A phenylalanine on a strand of the target, a DUF4176 domain-containing protein from Paenibacillus dendritiformis, lay against both a leucine and an arginine of the starting nanobody's CDR3. All structures and binding effects described here are model predictions, and experiments might show something different.

Target sequence: MEKLLPIGSVVRLRNGEKRIMIYGRYQKKVNSELVFDYIACLYPEGNMNPNQAFLFDHDLIEEIYFRGFQDIEELSYNQMLQDYRERVDDSN

Starting nanobody: QVQLVETGGGLVQPGGSLRLSCAASGFNFGDYYVGWARQVPGKGLEWVSYIKRSGSSIYQDSVKGRFTISRDNAKSTVYLQMNSLKPEDTAVYYCATWRALQRIGEDDDSWGQGTQVTVSS

This is the structural model for those sequences.
């Protein structure tokens, strides 16, 4: 299971033309049991309307334009997310 | 238009097995999460399992190890193999789909009509 992109990453999705910026990861949809790899807003507009944010998994990403900032703090948090994701991803 | 049709429900003794099927049409099946929820008598609707477009499967704790979800994208069909059935598994089982790309402020799930599963000694 591939580690998630850092927040601040700018991507484009399969069948989409608009660039979007990831601002959250491992995002549970409100009032749902669905968990998505990412939540993103429009680039460069930002999260101007929180009700228009996008939820999606990594396999929908077609192109990565920019990988967000990573330092020791981000790498540690990303590893914690990876551990959670591997715990809940039961292939059986 | 999205259509989901469940089959395979019925009456079974505790410890028995059933296999539910859900035939889907009217959408690009590969762009959706697909799964099962159930309406247990005297309780609300609860999710059971779903399978992502990648093939990753997620299960409610109470069914993990007993139920197996699978999908056949060529047939636009999702299956739920239910083994070691218990009386508490008695419910109406609904097939459901959710888009892999979601908008925060929108509900875009679709549901079938349900199939009854009864586990009775």
């Amino acid at each position: 299971m591939e580690k998630l992109l850092p927040i601040g990453s700018v991507v484009r999705l399969r069948n989409g033309e608009k660039r979007i910026m990831i601002y959250g990861r491992y995002q549970k949809k409100v009032n749902s049991e669905l968990v998505f790899d990412y939540i993103a807003c429009l680039y460069p507009e930002g999260n101007m309307n929180p009700n228009q944010a996008f939820l999606f998994d990594h396999d929908l990403i077609e192109e990565i334009y920019f990988r967000g900032f990573q330092d020791i703090e981000e790498l540690s948090y990303n590893q914690m997310l990876q551990d959670y994701r591997e715990r809940v991803d039961d292939s059986n | 238009q999205v259509q989901l049709v469940e089959t395979g429900g019925g009456l079974v003794q505790p410890g028995g097995s059933l296999r539910l099927s859900c035939a889907a049409s009217g959408f690009n099946f590969g762009d959706y999460y697909v799964g099962w929820a159930r309406q247990v008598p005297g309780k609300g609707l609860e999710w059971v399992s779903y399978i992502k477009r990648s093939g990753s499967s997620i299960y409610q704790d109470s069914v993990k190890g007993r139920f197996t979800i699978s999908r056949d994208n060529a047939k636009s069909t999702v299956y739920l193999q239910m083994n070691s059935l218990k009386p508490e598994d008695t419910a109406v089982y609904y097939c459901a789909t959710w888009r892999a790309l979601q908008r925060i402020g929108e509900d875009d799930d679709s549901w079938g009509q349900g199939t009854q599963v009864t586990v009775s000694s």

Nanobody residues are numbered sequentially along the chain, not by an antibody scheme. The starting design, which served as the running best at the outset, ran its CDR3 beside the strand bearing that phenylalanine, target Phe54. Its CDR2 faced target Asp57, Asp59 and the C-terminal tail.

The first variant was Leu101Ile, at a CDR3 residue that rested against target Leu13, Phe54, Phe56 and Leu60. Predicted affinity was essentially unchanged, and Leu101 stayed. Isoleucine kept both leucines but lost the phenylalanines, suggesting that this hydrophobic patch can accept an aliphatic side chain in more than one way.

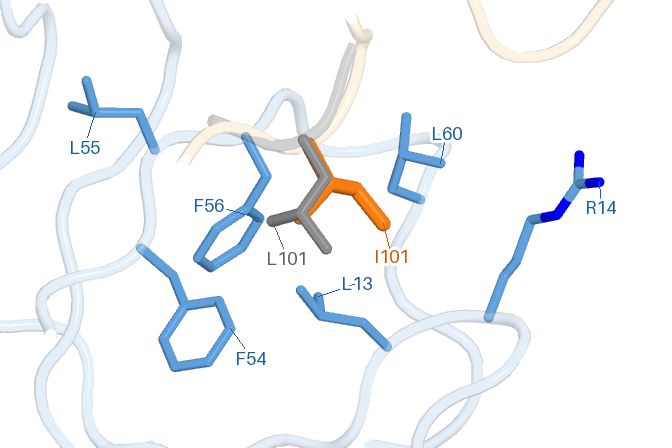
Leu101Ile is shown near target Leu13, Phe54, Phe56 and Leu60, with the old side chain in gray, the new one in orange and target residues in blue. Each close-up shows one of several predicted models, with close polar atoms joined by dashes; the description keeps to bonds found in a majority of the models.

Arg103Ile/Ile104Ala came next in CDR3. Arg103 had hydrogen-bonded to the backbone of target Gln52 and leaned on Gln52 and Phe54, while Ile104 touched target Ile39, Asn51, Ala53 and Leu55. The pair outperformed the start in silico and became the running best. Ile103 still met Gln52 and Phe54, and its backbone bonded to target Lys29. Ala104 gave up Ile39 and Leu55 but preserved the backbone pairing with Ala53. A branched hydrophobic residue may suit the strand beside Phe54, or a smaller neighbor may ease the fit; neither substitution was tested alone.

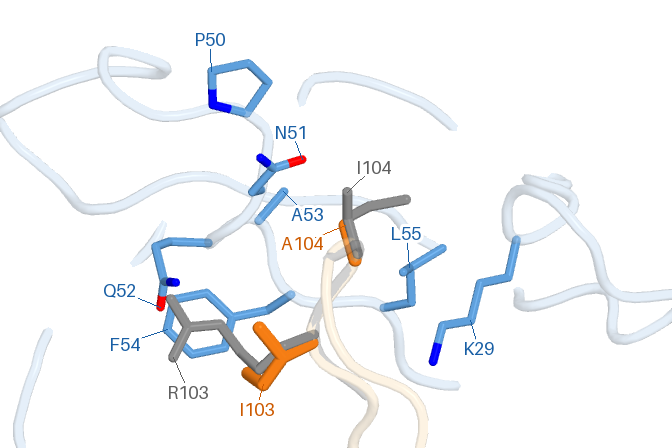
Arg103Ile/Ile104Ala is shown with target Lys29 and the stretch from Pro50 to Leu55.

Ile58Leu/Leu101Ile combined a CDR2 position that only grazed target Val88 with the leucine in the hydrophobic patch. It performed on a par with the running best in silico and was not kept. Leu58 had no lasting target contact, and Ile101 again touched only Leu13 and Leu60.

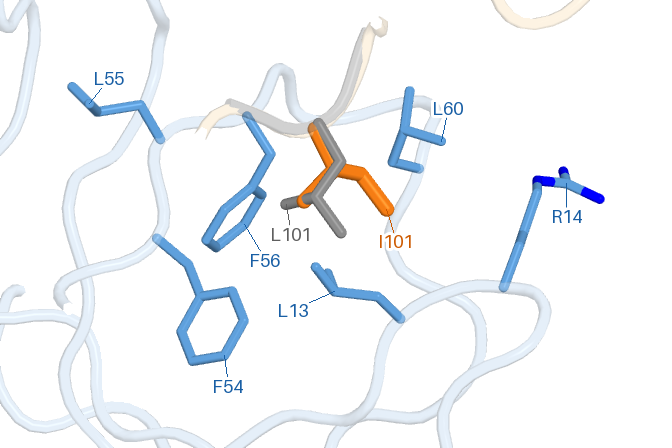
Leu101Ile is shown among target Leu13, Arg14, Phe54, Leu55, Phe56 and Leu60.

Leu101Phe put an aromatic ring where the binder's leucine met target Leu13, Phe54, Phe56 and Leu60. Predicted affinity decreased sharply, so leucine remained. The ring reached only Leu13 and Phe54, and farther along CDR3, Ile103 lost its bond to target Lys29 and Ala104 its contact with Asn51. The rigid ring probably fitted the patch poorly and displaced the loop.

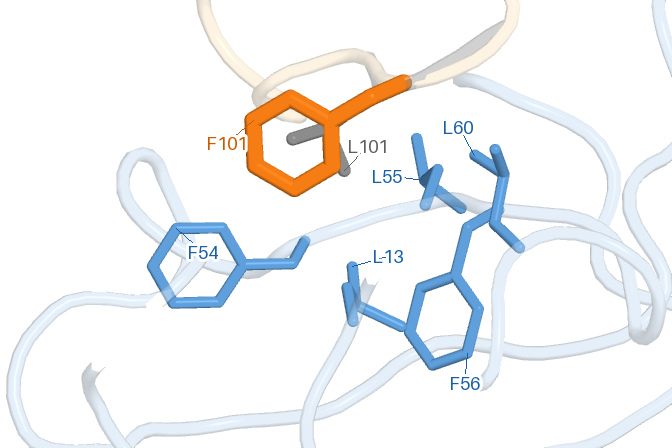
Leu101Phe is shown beside target Leu13, Phe54, Phe56 and Leu60.

In CDR2, Tyr50His replaced a residue that lay on target Leu34 and hydrogen-bonded to the backbone of Val35. The variant was predicted to bind about as tightly as the running best, which stood. Histidine retained Leu34 without the Val35 bond, while binder Gly55 and Ser57 gained backbone bonds to the target's tail. The tyrosine's bond was apparently dispensable or compensated.

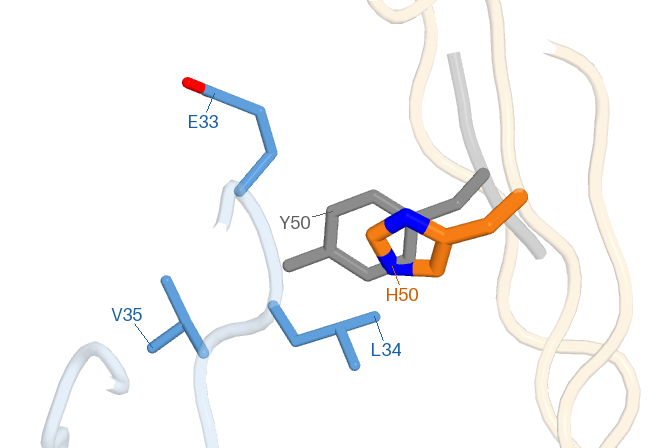
Tyr50His is shown with target Glu33, Leu34 and Val35.

Tyr50His/Ser57Ile repeated that substitution and added one at a CDR2 serine that only brushed target Val88, Asp89 and Ser91. Predicted affinity increased, and both substitutions were carried forward. His50 stayed on Leu34, while Ile57 lay against Asp90 and Ser91 and paired its backbone with Asp90. Binder Tyr59 also bonded to Asp90, and binder Asp31 formed a salt bridge with target Arg14. Because Tyr50His alone had been neutral, the gain likely came from isoleucine giving the tail a nonpolar surface to settle on.

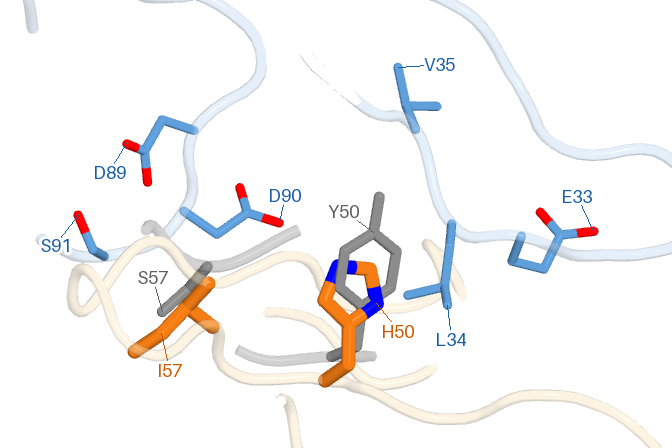
Tyr50His/Ser57Ile is shown with target Glu33 to Val35 and Asp89 to Ser91.

Asp109Tyr altered a CDR3 residue with no persistent target contact. It underperformed badly in silico and was dropped. The complex could no longer be placed reliably, so contacts offer no explanation, though the aspartate may help hold CDR3 in shape.

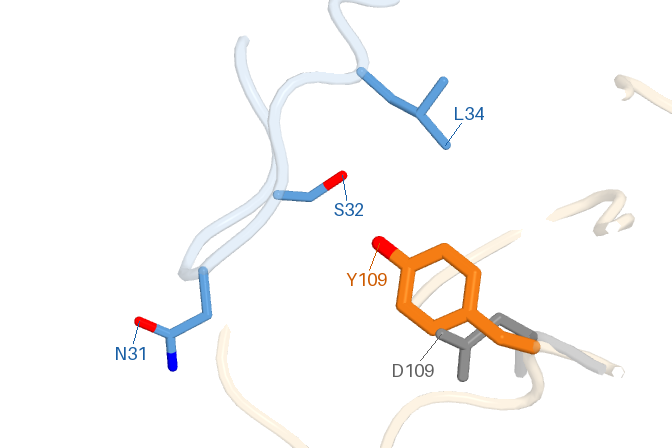
Asp109Tyr is shown with the variant laid onto the earlier design's pose, near target Asn31, Ser32 and Leu34.

Ile58Leu/Leu101Ile was then applied to the current running best, where Ile58 skimmed target Val88, Asp89 and Asp90 and Leu101 touched Leu13, Phe54 and Phe56. Predicted affinity held level, and neither substitution was adopted. Leu58 remained peripheral, and Ile101 exchanged the phenylalanines for Leu60, seemingly an even trade.

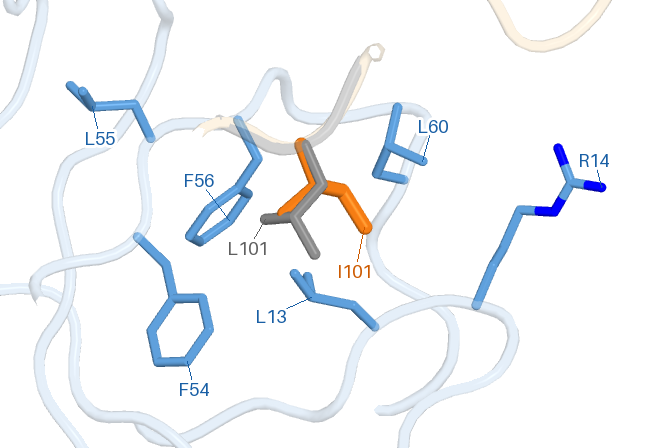
Leu101Ile is shown with target Leu13, Arg14, Phe54 to Phe56 and Leu60.

Arg53Gln/Ser54Asn changed adjacent CDR2 residues. Arg53 had formed a salt bridge with target Asp59, despite sitting near the like charge of target Arg14, and Ser54 had just reached Asp59. This variant was predicted to bind far more weakly and was set aside. Gln53 made only glancing contacts, though Asn54 hydrogen-bonded to Asp59. Binder Asp31 lost its salt bridge, and Lys52 and Ile57 lost their bonds to the target backbone. A neutral hydrogen bond was probably a poor replacement for the charge pair, although the substitutions were not separated.

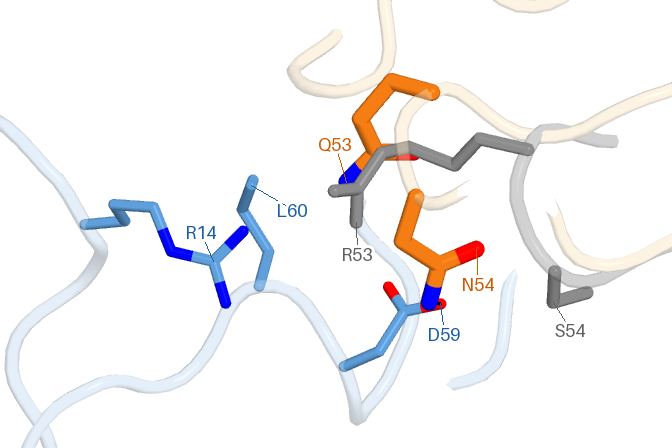
Arg53Gln/Ser54Asn is shown facing target Arg14, Asp59 and Leu60.

Ile58Leu was also tried alone, at the residue skimming target Val88, Asp89 and Asp90. It made no appreciable difference in silico, and Ile58 stayed. Leucine only brushed Val88 and Asp90, as expected of a position at the margin of the interface.

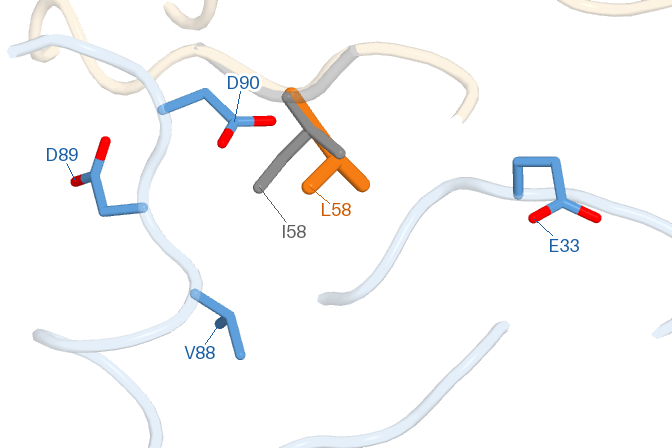
Ile58Leu is shown near target Glu33, Val88, Asp89 and Asp90.

Leu101Ile by itself revisited the contact with target Leu13, Phe54 and Phe56. Predicted affinity scarcely moved, leaving the running best in place. Isoleucine once more met Leu13 and Leu60, so the neutral result of the earlier pair was unlikely to have hidden opposing effects.

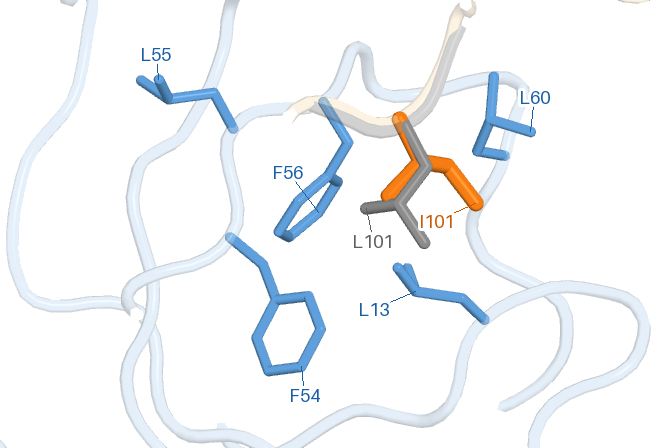
Leu101Ile is shown against target Leu13, Phe54, Leu55, Phe56 and Leu60.

Leu101Trp/Ala104Leu enlarged both that leucine and the CDR3 alanine, which touched target Asn51 and Ala53. The pair underperformed in silico and was not retained. Trp101 reached Phe54 and Leu60 but not Leu13 or Phe56, and Leu104 held Ala53 but lost Asn51. Between them, Gln102 left target Leu55 and Ile103 lost its bond to Lys29. Added bulk may have shifted the loop, as inferred for Leu101Phe, but either substitution could be responsible.

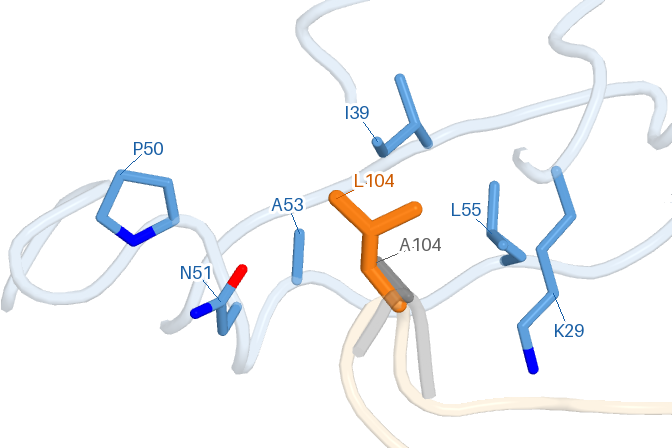
Ala104Leu is shown with target Lys29, Ile39, Pro50, Asn51, Ala53 and Leu55.

Lys52Ala shortened a CDR2 side chain that lay along target Asp57, formed a salt bridge with it and hydrogen-bonded to the backbone of Val35. Predicted affinity fell steeply, and the lysine was kept. No dependable binding geometry emerged for the variant. Alanine can supply neither the charge nor the reach, which suggests that Lys52 anchors CDR2.

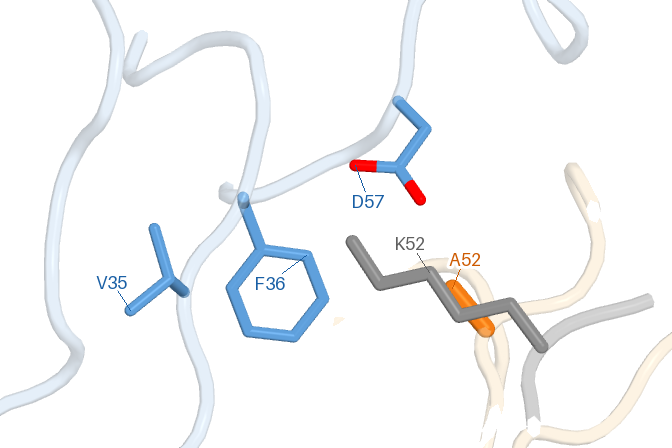
Lys52Ala is shown beside target Val35, Phe36 and Asp57.

Ile57Leu/Gly105Pro involved the CDR2 isoleucine resting on target Asp90 and Ser91 and a CDR3 glycine whose backbone paired with target Asn51. It was predicted to bind more weakly, so the running best stood. Leu57 made backbone bonds to the tail but no longer nestled against it. Pro105 touched Asn51 without the hydrogen bond, consistent with proline's lack of an amide hydrogen. Binder Tyr33, His50 and Lys52 also lost contacts around target Leu34 to Phe36. Either substitution could account for the decrease.

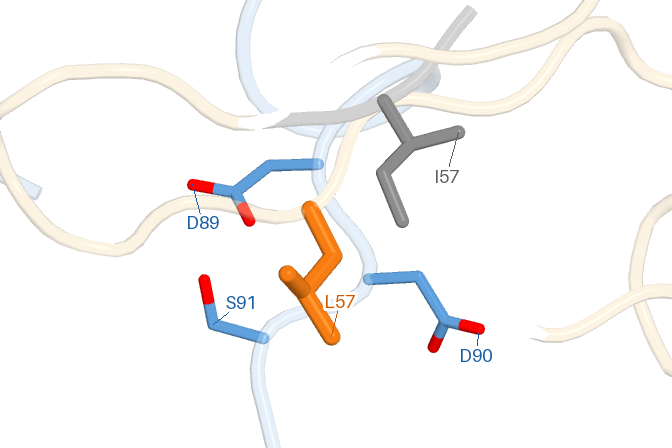
Ile57Leu is shown with target Asp89, Asp90 and Ser91.

Arg53Trp swapped the CDR2 arginine, salt-bridged to target Asp59 and close to Arg14, for a large neutral ring. Predicted affinity decreased, and Arg53 remained. Tryptophan spread over Arg14, Asp59 and Leu60 and hydrogen-bonded to Asp59, but binder Asp31, Tyr33 and His50 lost contacts. Together with the glutamine variant, this suggested that the salt bridge was worth more than relief from the neighboring positive charge.

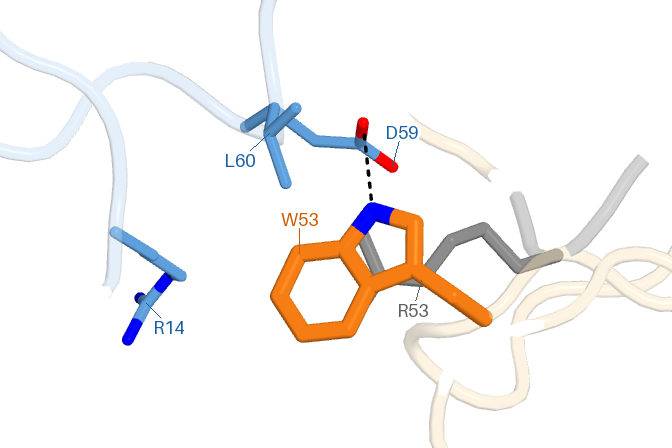
Arg53Trp is shown with target Arg14, Asp59 and Leu60.

In CDR1, Tyr33Trp replaced a ring that sat on target Phe36 and hydrogen-bonded to Asp57. The variant was predicted to bind more tightly and took over as the running best. Trp33 gave up the hydrogen bond but covered Leu34, Phe36 and Asp57. Binder Arg53 gained contact with target Leu60, while Gln102 lost Leu55. The broader ring probably buried more of the hydrophobic surface around Leu34 and Phe36.

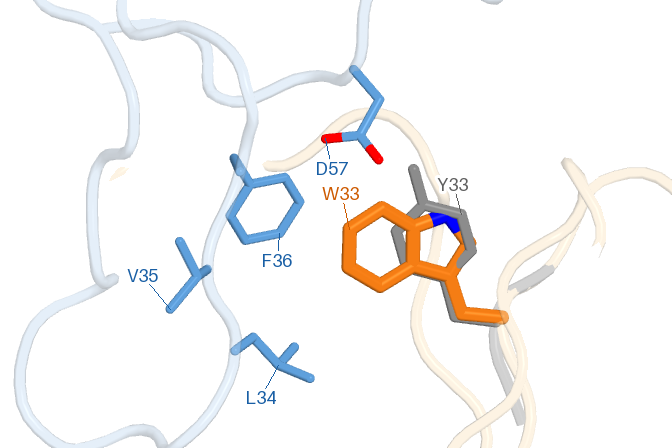
Tyr33Trp is shown against target Leu34, Val35, Phe36 and Asp57.

Ile58Leu/Gln102Arg paired the position bordering the target's tail with a CDR3 glutamine that hydrogen-bonded to target Lys29, touched Lys29 and Phe36, and paired its backbone with Leu55. It underperformed in silico and was discarded. Arg102 kept the packing and backbone pairing, but a positive charge now sat beside Lys29 in place of the hydrogen bond. Since Leu58 remained marginal and had been neutral before, that unfavorable pairing was the likely cause.

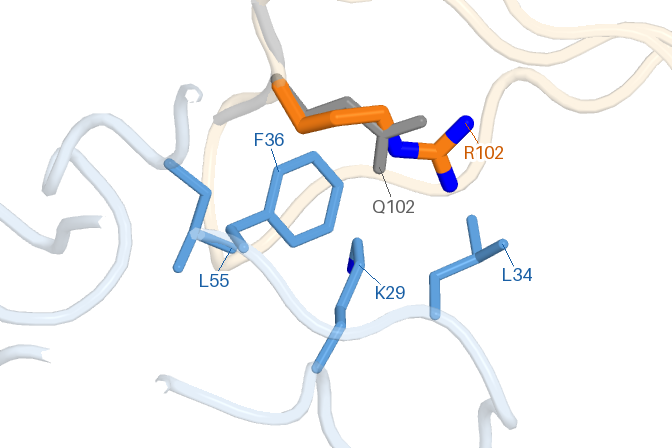
Gln102Arg is shown with target Lys29, Leu34, Phe36 and Leu55.

Ile57Thr placed a smaller, polar side chain where the binder's isoleucine lay against target Asp90 and Ser91 and bonded to both through its backbone. Predicted affinity dropped markedly, and Ile57 stayed. Threonine kept the backbone pairing with Asp90 and hydrogen-bonded to the Ser91 backbone, but the packing disappeared, as did binder Lys64's contact with Asp90. Branching and hydrogen bonds apparently could not replace the nonpolar surface.

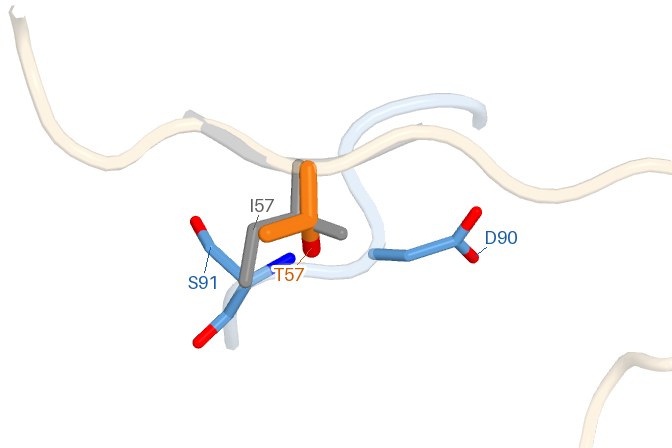
Ile57Thr is shown beside target Asp90 and Ser91.

Ile57Thr/Leu101Ile altered that same contact with the tail along with the leucine on target Leu13, Phe54 and Phe56. It too was predicted to bind much more weakly and was not adopted. Thr57 hydrogen-bonded to the tail without packing against it, Ile101 moved to Leu13 and Leu60, and binder Lys52 no longer lay along target Asp57. Given the single variants, threonine most likely caused the loss.

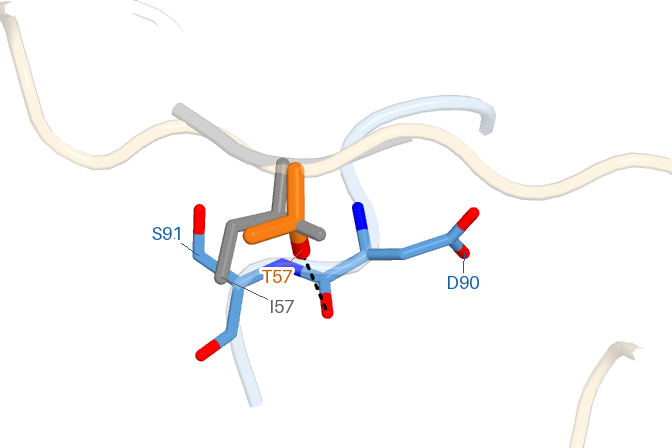
Ile57Thr, from the double variant, is shown with target Asp90 and Ser91.

The best design overall carried Tyr33Trp/Tyr50His/Ser57Ile/Arg103Ile/Ile104Ala. It far outperformed the start in silico, and its interface was modelled with confidence.

Final nanobody: QVQLVETGGGLVQPGGSLRLSCAASGFNFGDYWVGWARQVPGKGLEWVSHIKRSGSIIYQDSVKGRFTISRDNAKSTVYLQMNSLKPEDTAVYYCATWRALQIAGEDDDSWGQGTQVTVSS

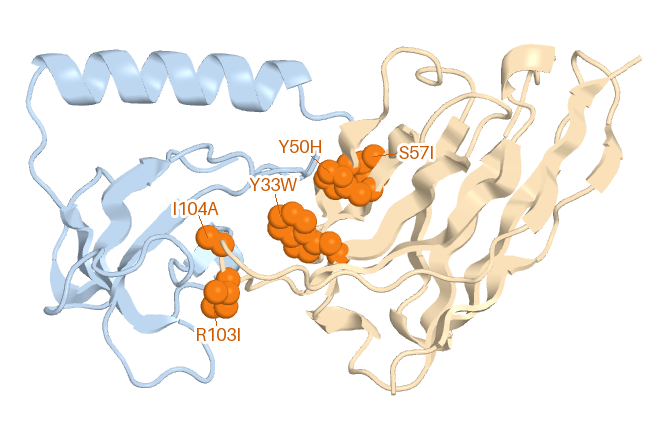
The whole final complex is shown with the target in pale blue, the binder in pale orange and the side chains that differ from the start as orange spheres.

For this target, the predictions favored a CDR3 whose backbone pairs with target Asn51, Ala53 and Leu55. They favored leucine or isoleucine at binder position 101 for the patch around target Leu13 and Phe54, a neutral hydrogen-bonding glutamine at 102 facing target Lys29, and isoleucine with alanine at 103 and 104. Elsewhere on the binder, they favored tryptophan at 33 over target Leu34 and Phe36, positive charges at 52 and 53 for target Asp57 and Asp59, and isoleucine at 57 against the tail. Binder positions 50 and 58 tolerated the modest changes tried. The predictions argued against aromatic rings at 101, arginine at 102, neutral residues at 52 or 53, threonine at 57, and tyrosine at 109, even though the aspartate there had no lasting target contact. Leucine at 57 or 104 and proline at 105 remained suspect, having appeared only in pairs that underperformed in silico.